# Changes to an antibody Fv against an Algoriphagus DUF4174 domain-containing protein

Target, a DUF4174 domain-containing protein from Algoriphagus: MIRLGIIGLVLVTWILQAEQGMELKDFRWENRVLILRDVQLGEINEDDFKERKLVYVQFLSDTLSATNFEGEIEPESFKEFLDIRPTENWFLIGLDGGLKSKGSKLPKISDIFRIIDAMPMRQSEMRKGKKDGKF

Starting Fv, with each chain numbered sequentially: VH: EVQLVESGGGLVQPGGSLRLSCAASGYDFSDSVHHWVRQAPGKGLEWVARVDAKRGKTSYNQKFKGRFTLSVDNSKNTAYLQMNSLRAEDTAVYYCARFQLRWWGQGTLVTVSS VL: DIQMTQSPSSLSASVGDRVTITCRSSQSKKYKKYSESPHWYQQKPGKAPKLLIYTTSNLKSGVPSRFSGSGSGTDFTLTISSLQPEDFATYFCSQKFRFSWTFGQGTKVEIK

Modelled complex:
């Protein structure tokens, strides 16, 4: 493979780093992740998701179809996660990167929120938010 | 409410430079991704660039050959588009947008003419 | 580099007509995983684009239900079920491919 000169090599490295999307593991300690396969959320309340640090990543026909994440997604790690789990259509990943809940039929989003709100890390966030005047 | 207000457009000669500003309010600016989109008179929309300052990522439409630079100032809730070596074909209304181009400002006109 | 080809480029219609606008993405099967579902915008003269539909079929809050979107793969459609006087405008589709966005060339909907 022919490489560019010193200046060109630096530019190529910068472009690759600038275009790298977030993989599933990169959300650990940043966001809770709701992974969806062939089910759709539709319109969401953005504040309810932001309050819970909740990102959803929706795939339809093996294609990234929707997300509320404003950054960039690298879809391969999500597709790898889904490929070894063929029987469920939704997955809730906690802040620690652990799989917390899953199923075939997508429940009401309020049920997902209830699961999140019972998590120790979420309850700690709500106490901190109360001290900072957030609620 | 979400507001994006562009400014800094005007008349500039070919080869000149101009910096556009996008002042934002009504959302968490530092956690958002900001874009510039332009529209030449009577023409369609053309994506220019985006910046995700929280994650340290930028991307540019290759058409501009490094002539345009995007930056942010989180303390002022403002995104900037620095345009250098301007050409007549850069004449357009420049829009600021956010969140996958789902919210737009009103635009600022840049005219590049002798 | 993805191109979005919009058709028709213009059309004339009467109030009450059903209007259909299509966008075709030039993406190859090899790069399918990097594209996201398209958005649809309305633009009136002298105004900024306004989002109507995001991610193929999701109606933005406050947009009338006569607007709908559909499609899959490379072919996408915006439908106005019963055209109203305020709908005479130019319509654009857009698609994200990894870190860049491409717009269709636009469709001008004019009063007949």
């Amino acid at each position: 493979m022919i490489r560019l000169g010193i200046i060109g090599l630096v530019l190529v490295t910068w472009i690759l780093q600038a275009e790298q999307g977030m993989e599933l593991k990169d959300f650990r300690w940043e966001n809770r992740v709701l992974i969806l396969r062939d089910v759709q959320l539709g319109e969401i309340n953005e504040d309810d998701f932001k309050e819970r640090k909740l990102v959803y990543v929706q795939f339809l026909s093996d294609t990234l179809s929707a997300t509320n994440f404003e950054g960039e997604i690298e879809p391969e790690s999500f597709k790898e996660f889904l490929d070894i789990r063929p029987t469920e259509n939704w997955f809730l990943i906690g802040l620690d990167g652990g799989l917390k809940s899953k199923g075939s039929k997508l429940p009401k989003i309020s049920d997902i929120f209830r699961i999140i709100d019972a998590m120790p890390m979420r309850q700690s966030e709500m106490r901190k938010g109360k001290k900072d005047g957030k609620f | 409410e979400v507001q994006l207000v562009e400014s800094g457009g005007g008349l500039v000669q070919p080869g000149g430079s101009l910096r556009l500003s996008c002042a934002a309010s009504g959302y968490d600016f530092s956690d958002s991704v900001h874009h510039w989109v332009r529209q030449a008179p009577g023409k369609g929309l053309e994506w220019v660039a985006r910046v995700d300052a929280k994650r340290g990522k930028t991307s540019y439409n290759q058409k501009f050959k490094g002539r345009f630079t995007l930056s942010v100032d989180n303390s002022k809730n403002t995104a900037y588009l620095q345009m250098n070596s301007l050409r007549a074909e850069d004449t357009a209304v420049y829009y600021c947008a956010r969140f996958q181009l789902r919210w737009w400002g009103q635009g600022t006109l840049v005219t590049v003419s002798s | 580099d993805i191109q979005m080809t919009q058709s028709p480029s213009s059309l004339s219609a009467s109030v009450g007509d059903r209007v259909t606008i299509t966008c075709r993405s030039s993406q190859s099967k090899k790069y399918k995983k990097y594209s996201e579902s398209p958005h649809w915008y309305q633009q009136k003269p002298g105004k900024a684009p306004k989002l109507l539909i995001y991610t193929t079929s999701n109606l933005k809050s406050g947009v009338p239900s006569r607007f709908s979107g559909s499609g899959s793969g490379t072919d996408f459609t915006l439908t106005i079920s019963s055209l109203q006087p305020e709908d005479f405008a130019t319509y654009f589709c857009s698609q994200k491919f990894r870190f860049s966005w491409t717009f269709g060339q636009g469709t001008k909907v004019e009063i007949k």

All structures and binding outcomes here are computed predictions, not measurements.

## Step 1: light-chain p.Tyr34Val and p.Phe99Tyr

Light-chain Tyr34, in CDR-L1, rests on target Pro75, while Phe99, in CDR-L3, lies against target Glu19, Gln20, Gly21 and Glu72. Relative to the starting baseline, the pair weakens the predicted association and is set aside.

Val34 still reaches Pro75, and Tyr99 hydrogen-bonds to the backbone of Glu19 and Gly21. Burying a hydroxyl may cost more than these bonds repay, but this step cannot separate the two changes.

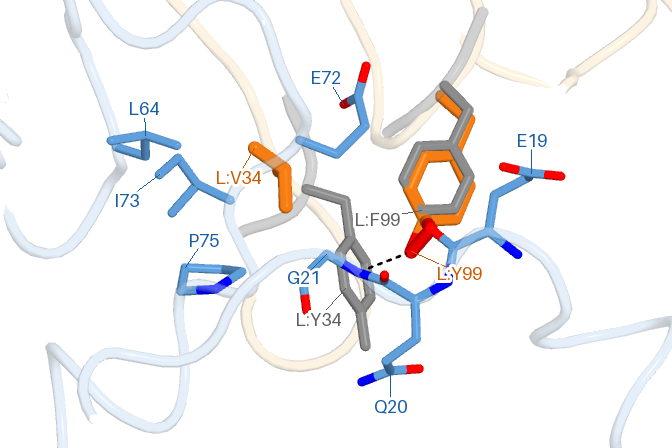
Light-chain p.Tyr34Val and p.Phe99Tyr near target Glu19 to Gly21, Glu72 and Pro75, with old side chains gray, new ones orange and target residues blue. Dashes in these pictures mark polar contacts in a single prediction; a bond that most other predictions lack is treated as absent in the text.

## Step 2: heavy-chain p.Arg102Val

Heavy-chain Arg102, in CDR-H3, forms a salt bridge with target Glu46. The change is predicted to roughly preserve affinity, and the baseline stands.

Val102 makes no lasting contact. The pose shifts, and heavy-chain Arg98 leaves target Glu70 to pair with Glu46, which may compensate for the missing charge.

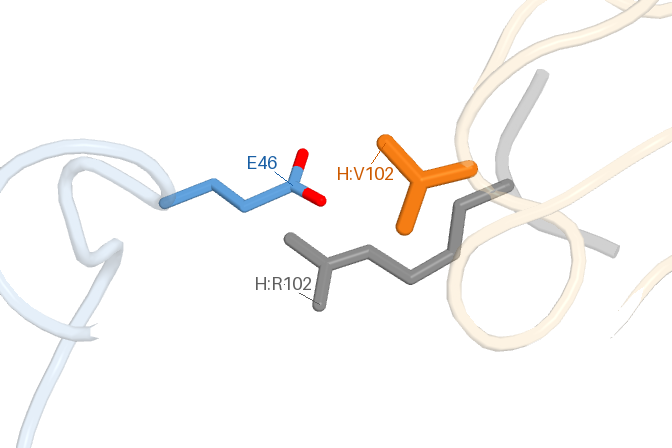
Heavy-chain p.Arg102Val beside target Glu46.

## Step 3: heavy-chain p.Asp31Phe and light-chain p.Arg98Tyr

Heavy-chain Asp31, in CDR-H1, only grazes target Glu70. Light-chain Arg98, in CDR-L3, pairs with target Glu74 and hydrogen-bonds to the backbone of Glu19. The consequence for modelled complex formation is a large loss, so neither change is kept.

The variant cannot be placed reliably on the target. Either the loss of a cation facing an acidic surface or the bulk of the new rings could be responsible.

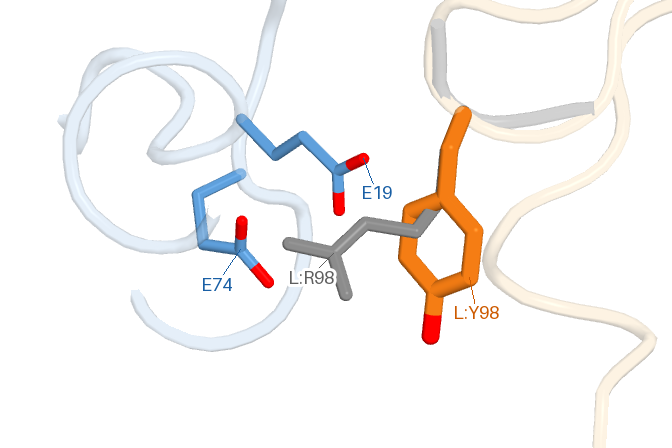
Light-chain p.Arg98Tyr near target Glu19 and Glu74, with the variant laid onto the earlier pose.

## Step 4: light-chain p.Glu36Trp

Light-chain Glu36, in CDR-L1, leans against target Leu64. The variant's predicted affinity comes out behind that of the baseline, and Glu36 stays.

Trp36 covers Leu64, Ile73 and Pro75 and hydrogen-bonds to the Ile73 backbone. However, the pose shifts, parting heavy-chain Val33 from target Glu70 and heavy-chain Phe99 from target Asn68. The indole seems to win its hydrophobic patch at the heavy chain's expense.

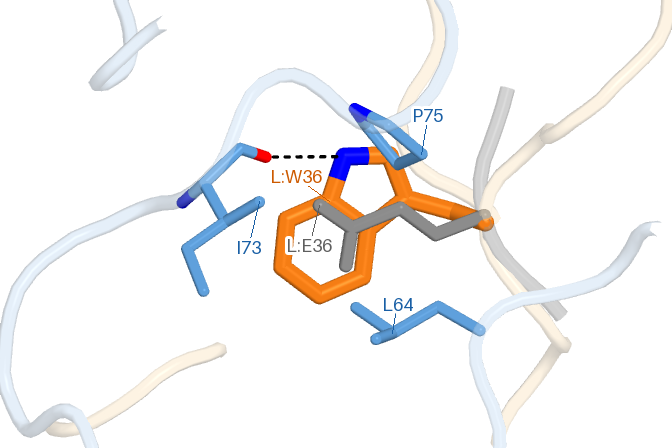
Light-chain p.Glu36Trp with target Leu64, Ile73 and Pro75, the old binder laid onto the new pose.

## Step 5: light-chain p.Ser35Trp

Light-chain Ser35, in CDR-L1, skims target Thr63 and Leu64. In the variant, the binder's computed hold is essentially unchanged, and the serine is retained.

Trp35 engages these residues just as faintly. The position probably lies at the rim, where a large ring finds room but little to bury.

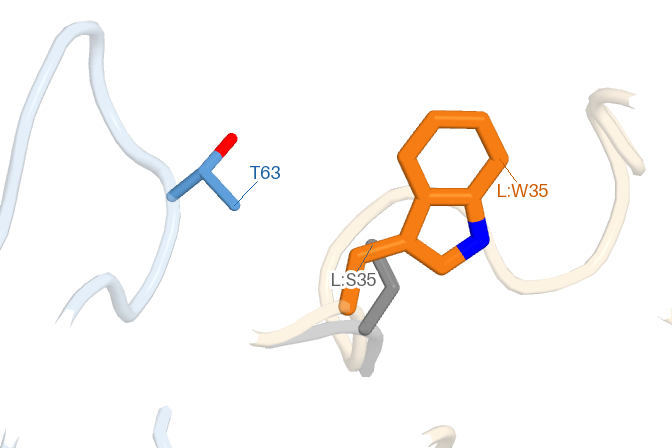
Light-chain p.Ser35Trp beside target Thr63.

## Step 6: heavy-chain p.Lys57Trp

Heavy-chain Lys57, in CDR-H2, hydrogen-bonds to the backbone of target Gln20. Relative to the baseline, the change strengthens the predicted association and is carried forward.

Trp57 also hydrogen-bonds to Gln20 and spreads over both it and Gly21. Nearby, heavy-chain Arg55 moves from target Phe69 to Met22, and heavy-chain Ser59 meets target Glu19. Glycine leaves the backbone accessible to a flat ring, so the likely benefit is broader packing with a polar contact preserved.

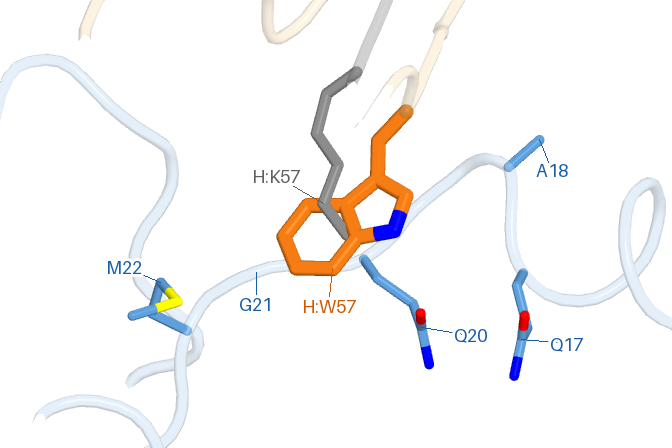
Heavy-chain p.Lys57Trp with target Gln17, Ala18, Gln20, Gly21 and Met22.

## Step 7: heavy-chain p.Phe99Tyr and light-chain p.Asn58Ile

Heavy-chain Phe99, in CDR-H3, sits against target Asn68 and Glu70, while light-chain Asn58, in CDR-L2, hardly reaches target Gly42. Together the changes are predicted to enhance affinity, and both enter the baseline.

Tyr99 keeps the ring's contacts and adds packing and a hydrogen bond with target Glu46. Ile58 settles against Gly42 and Glu43, and heavy-chain Lys54 gains a salt bridge to target Glu30. A hydroxyl suits a carboxylate, and isoleucine offers more nonpolar surface, but their separate contributions are unknown.

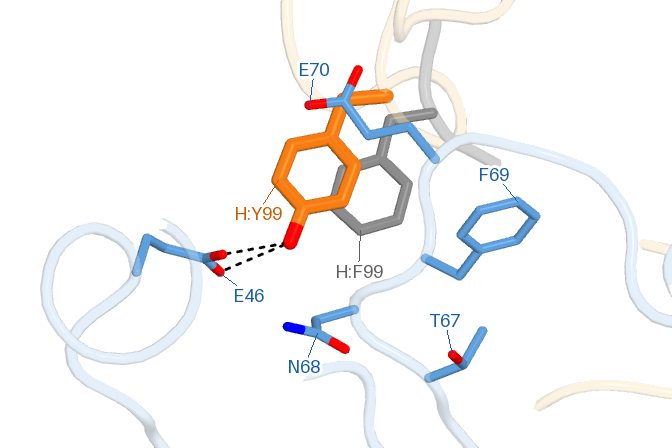
Heavy-chain p.Phe99Tyr with target Glu46 and Thr67 to Glu70.

## Step 8: light-chain p.Lys96Tyr

Light-chain Lys96, in CDR-L3, makes a salt bridge to target Glu72. The change makes no appreciable difference to modelled complex formation and is not adopted.

Tyr96 lies against Glu72 and hydrogen-bonds to it. This combination apparently substitutes for the ion pair.

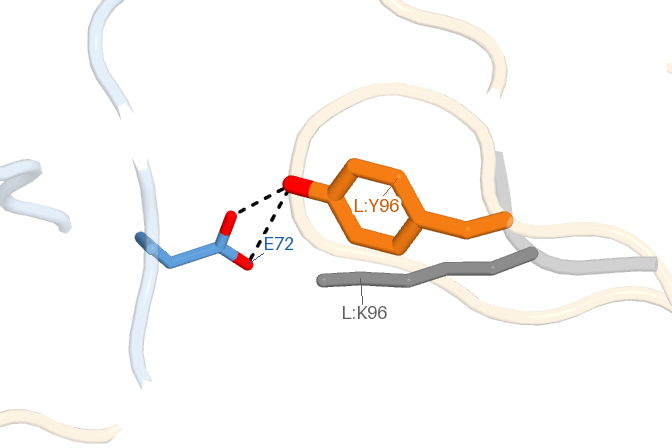
Light-chain p.Lys96Tyr beside target Glu72.

## Step 9: light-chain p.Tyr34Val

Light-chain Tyr34, which rests on target Pro75, is now changed alone. Predicted affinity comes out about even with the baseline, which keeps the tyrosine.

Val34 has no persistent contact, and light-chain Lys33 trades its salt bridge with target Glu76 for packing on Lys79. The ring thus seems dispensable here. This points to light-chain p.Phe99Tyr as the liability in step 1, although the baseline has since changed.

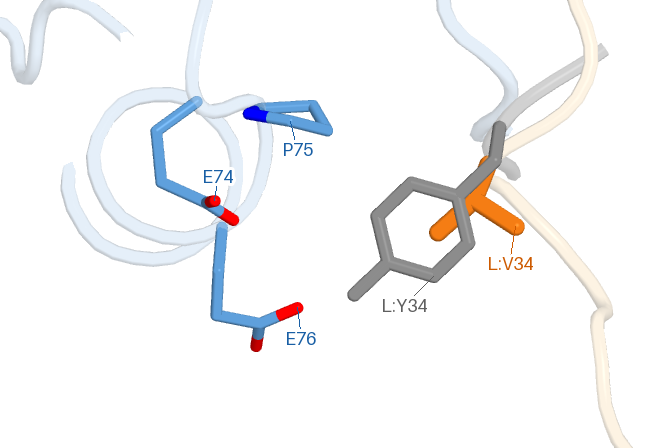
Light-chain p.Tyr34Val near target Glu74, Pro75 and Glu76.

## Step 10: light-chain p.Tyr34Trp

The same light-chain tyrosine on target Pro75 gives way to a larger ring. The binder's computed hold stays much the same, and so does the baseline.

Trp34 rests on Pro75 and finds no further partner. Aromatic rings often stack well on proline, but the similar results for valine, tyrosine and tryptophan suggest that this contact contributes little.

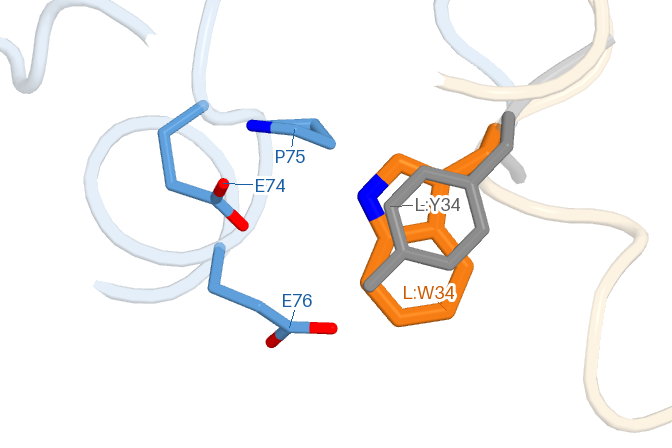
Light-chain p.Tyr34Trp near target Glu74, Pro75 and Glu76.

## Step 11: heavy-chain p.Val33Thr

Heavy-chain Val33, in CDR-H1, presses against target Glu70. Relative to the baseline, the change strengthens the predicted association and is adopted.

Thr33 makes a backbone-to-backbone hydrogen bond with Glu70 and contacts Glu72. Heavy-chain Arg50 exchanges its salt bridge with Glu72 for a hydrogen bond to the target Gln20 backbone. Hydrogen bonds also appear from heavy-chain Tyr99 to the target Asn68 backbone and from light-chain Tyr34 to target Glu76. Threonine keeps valine's branched shape while adding polarity, which probably suits a position between two glutamates.

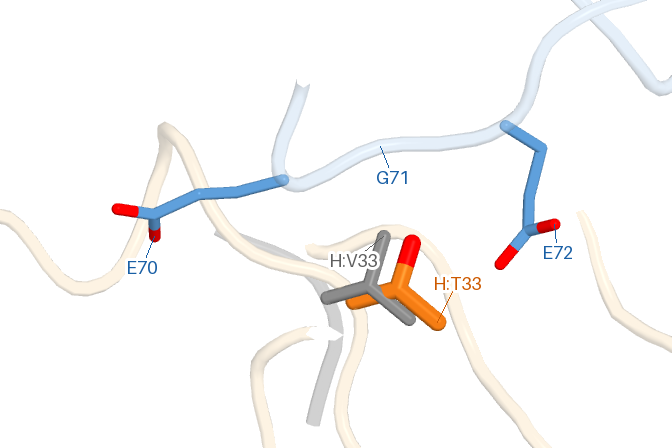
Heavy-chain p.Val33Thr with target Glu70, Gly71 and Glu72.

## Step 12: heavy-chain p.Arg50Pro and p.Arg98Asn

Heavy-chain Arg50, in CDR-H2, contacts target Glu72 and the Gln20 backbone, while heavy-chain Arg98, in CDR-H3, pairs with target Glu70. The changes are predicted to reduce affinity sharply and are discarded.

No trustworthy pose emerges. Two positive charges disappear from beside the acidic loop, and proline may also distort the binder's backbone. The blame cannot be divided between the changes.

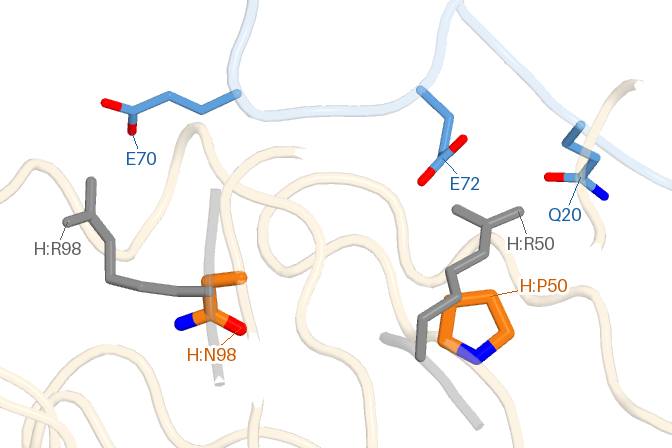
Heavy-chain p.Arg50Pro and p.Arg98Asn near target Gln20, Glu70 and Glu72.

## Step 13: light-chain p.Tyr54Thr and p.Lys96Arg

Light-chain Tyr54, a framework residue, brushes target Glu43, and light-chain Lys96 pairs with target Glu72. The result for modelled complex formation is a loss, and the baseline holds.

Thr54 has no regular partner. Arg96 lies against Glu72 without a salt bridge and hydrogen-bonds to the target Ile73 backbone. Light-chain Ile58 loses target Glu43, and light-chain Ser37 loses its bond to the target Ser65 backbone, suggesting that this flank loosens.

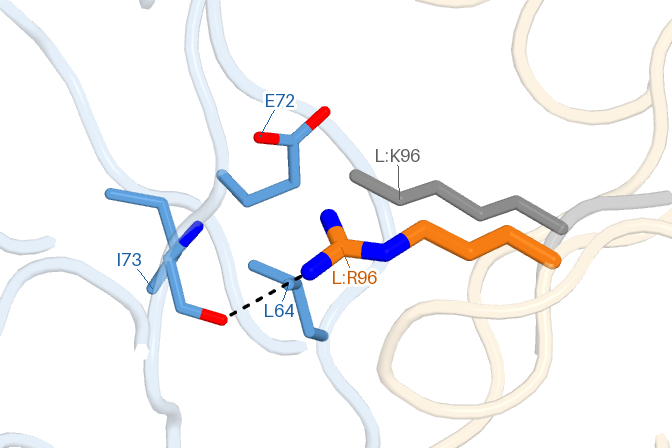
Light-chain p.Lys96Arg with target Leu64, Glu72 and Ile73.

## Step 14: light-chain p.Lys96Arg

Light-chain Lys96, the partner of target Glu72, is now changed alone. Predicted affinity comes out roughly even, and lysine remains.

Arg96 again gives up the salt bridge and bonds to the Ile73 backbone, apparently a fair exchange. The loss in step 13 therefore probably involves p.Tyr54Thr. Tyr54 may support neighbouring binder residues despite scarcely touching the target.

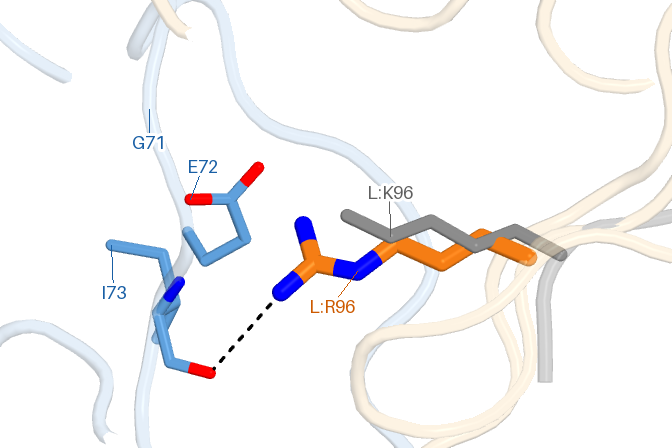
Light-chain p.Lys96Arg with target Gly71, Glu72 and Ile73.

## Step 15: light-chain p.Ser35Gly

Light-chain Ser35, in marginal contact with target Thr63 and Leu64, loses its side chain. The binder's computed hold is about the same, and the change is not kept.

Gly35 only skirts Thr63. Farther away, heavy-chain Asp31 and Thr33 gain hydrogen bonds to target Gly71 and Glu72, respectively, with no evident benefit. Tolerance of both glycine and tryptophan fits a peripheral role for position 35.

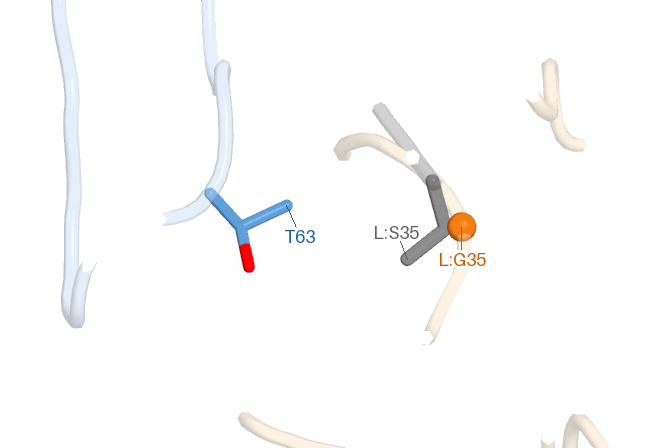
Light-chain p.Ser35Gly beside target Thr63.

## Step 16: light-chain p.Phe99Thr

Light-chain Phe99 spans target Gln20, Gly21 and Glu72. Relative to the baseline, the change weakens the predicted association and is dropped.

Thr99 touches only Gly71 and Glu72. The pose shifts, breaking the hydrogen bonds from heavy-chain Ser32 to target Glu70 and from heavy-chain Arg50 to the Gln20 backbone. Phenylalanine probably braces the binder across two target segments, a gap too wide for threonine.

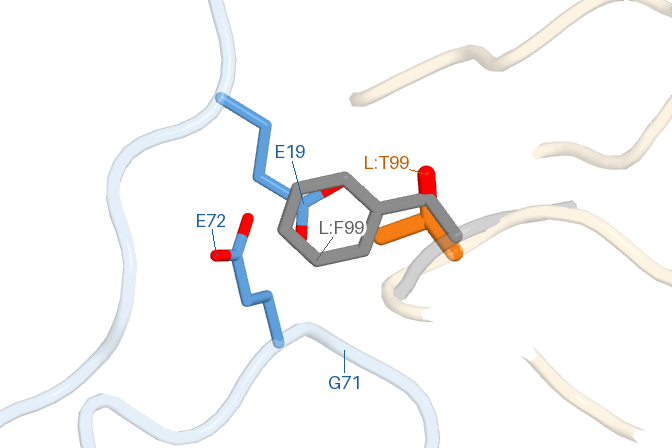
Light-chain p.Phe99Thr with target Glu19, Gly71 and Glu72, the old binder laid onto the new pose.

## The resulting design

The best design is the baseline from step 11, carrying heavy-chain p.Val33Thr, p.Lys57Trp and p.Phe99Tyr and light-chain p.Asn58Ile. Its interface is modelled with confidence, and it is predicted to bind far better than the starting Fv.

Final sequence: VH: EVQLVESGGGLVQPGGSLRLSCAASGYDFSDSTHHWVRQAPGKGLEWVARVDAKRGWTSYNQKFKGRFTLSVDNSKNTAYLQMNSLRAEDTAVYYCARYQLRWWGQGTLVTVSS VL: DIQMTQSPSSLSASVGDRVTITCRSSQSKKYKKYSESPHWYQQKPGKAPKLLIYTTSILKSGVPSRFSGSGSGTDFTLTISSLQPEDFATYFCSQKFRFSWTFGQGTKVEIK

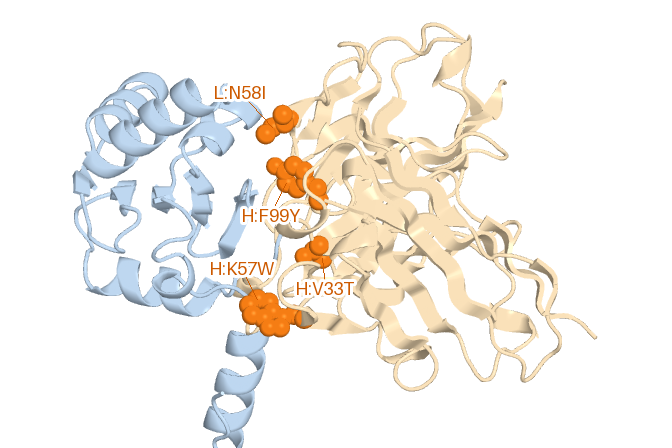
The whole final complex, with the target pale blue, the binder pale orange and side chains that differ from the start as orange spheres.

## What this target wants from a binder

The predictions favor polar and cationic partners for the target's acidic stretch from Glu70 to Glu76. Heavy-chain Ser32, Thr33 and Arg98 converge on Glu70, and heavy-chain Arg50 and light-chain Lys96 flank Glu72. Light-chain Arg98 and Lys33 pair with Glu74 and Glu76.

They also favor aromatic rings over target Gln20 and Gly21: tryptophan at heavy-chain 57 and phenylalanine at light-chain 99. Toward target Glu46 and Gly42 to Glu43, they favor tyrosine at heavy-chain 99 and isoleucine at light-chain 58, judged only as a pair.

Light-chain 34, 35 and 96 and heavy-chain 102 tolerate the single replacements tried, so not every salt bridge appears essential. The predictions disfavor tryptophan at light-chain 36, threonine and probably tyrosine at light-chain 99, and probably trimming light-chain Tyr54. The largest predicted losses accompany paired changes that remove heavy-chain Arg50 and Arg98, or light-chain Arg98, so these arginines are best preserved.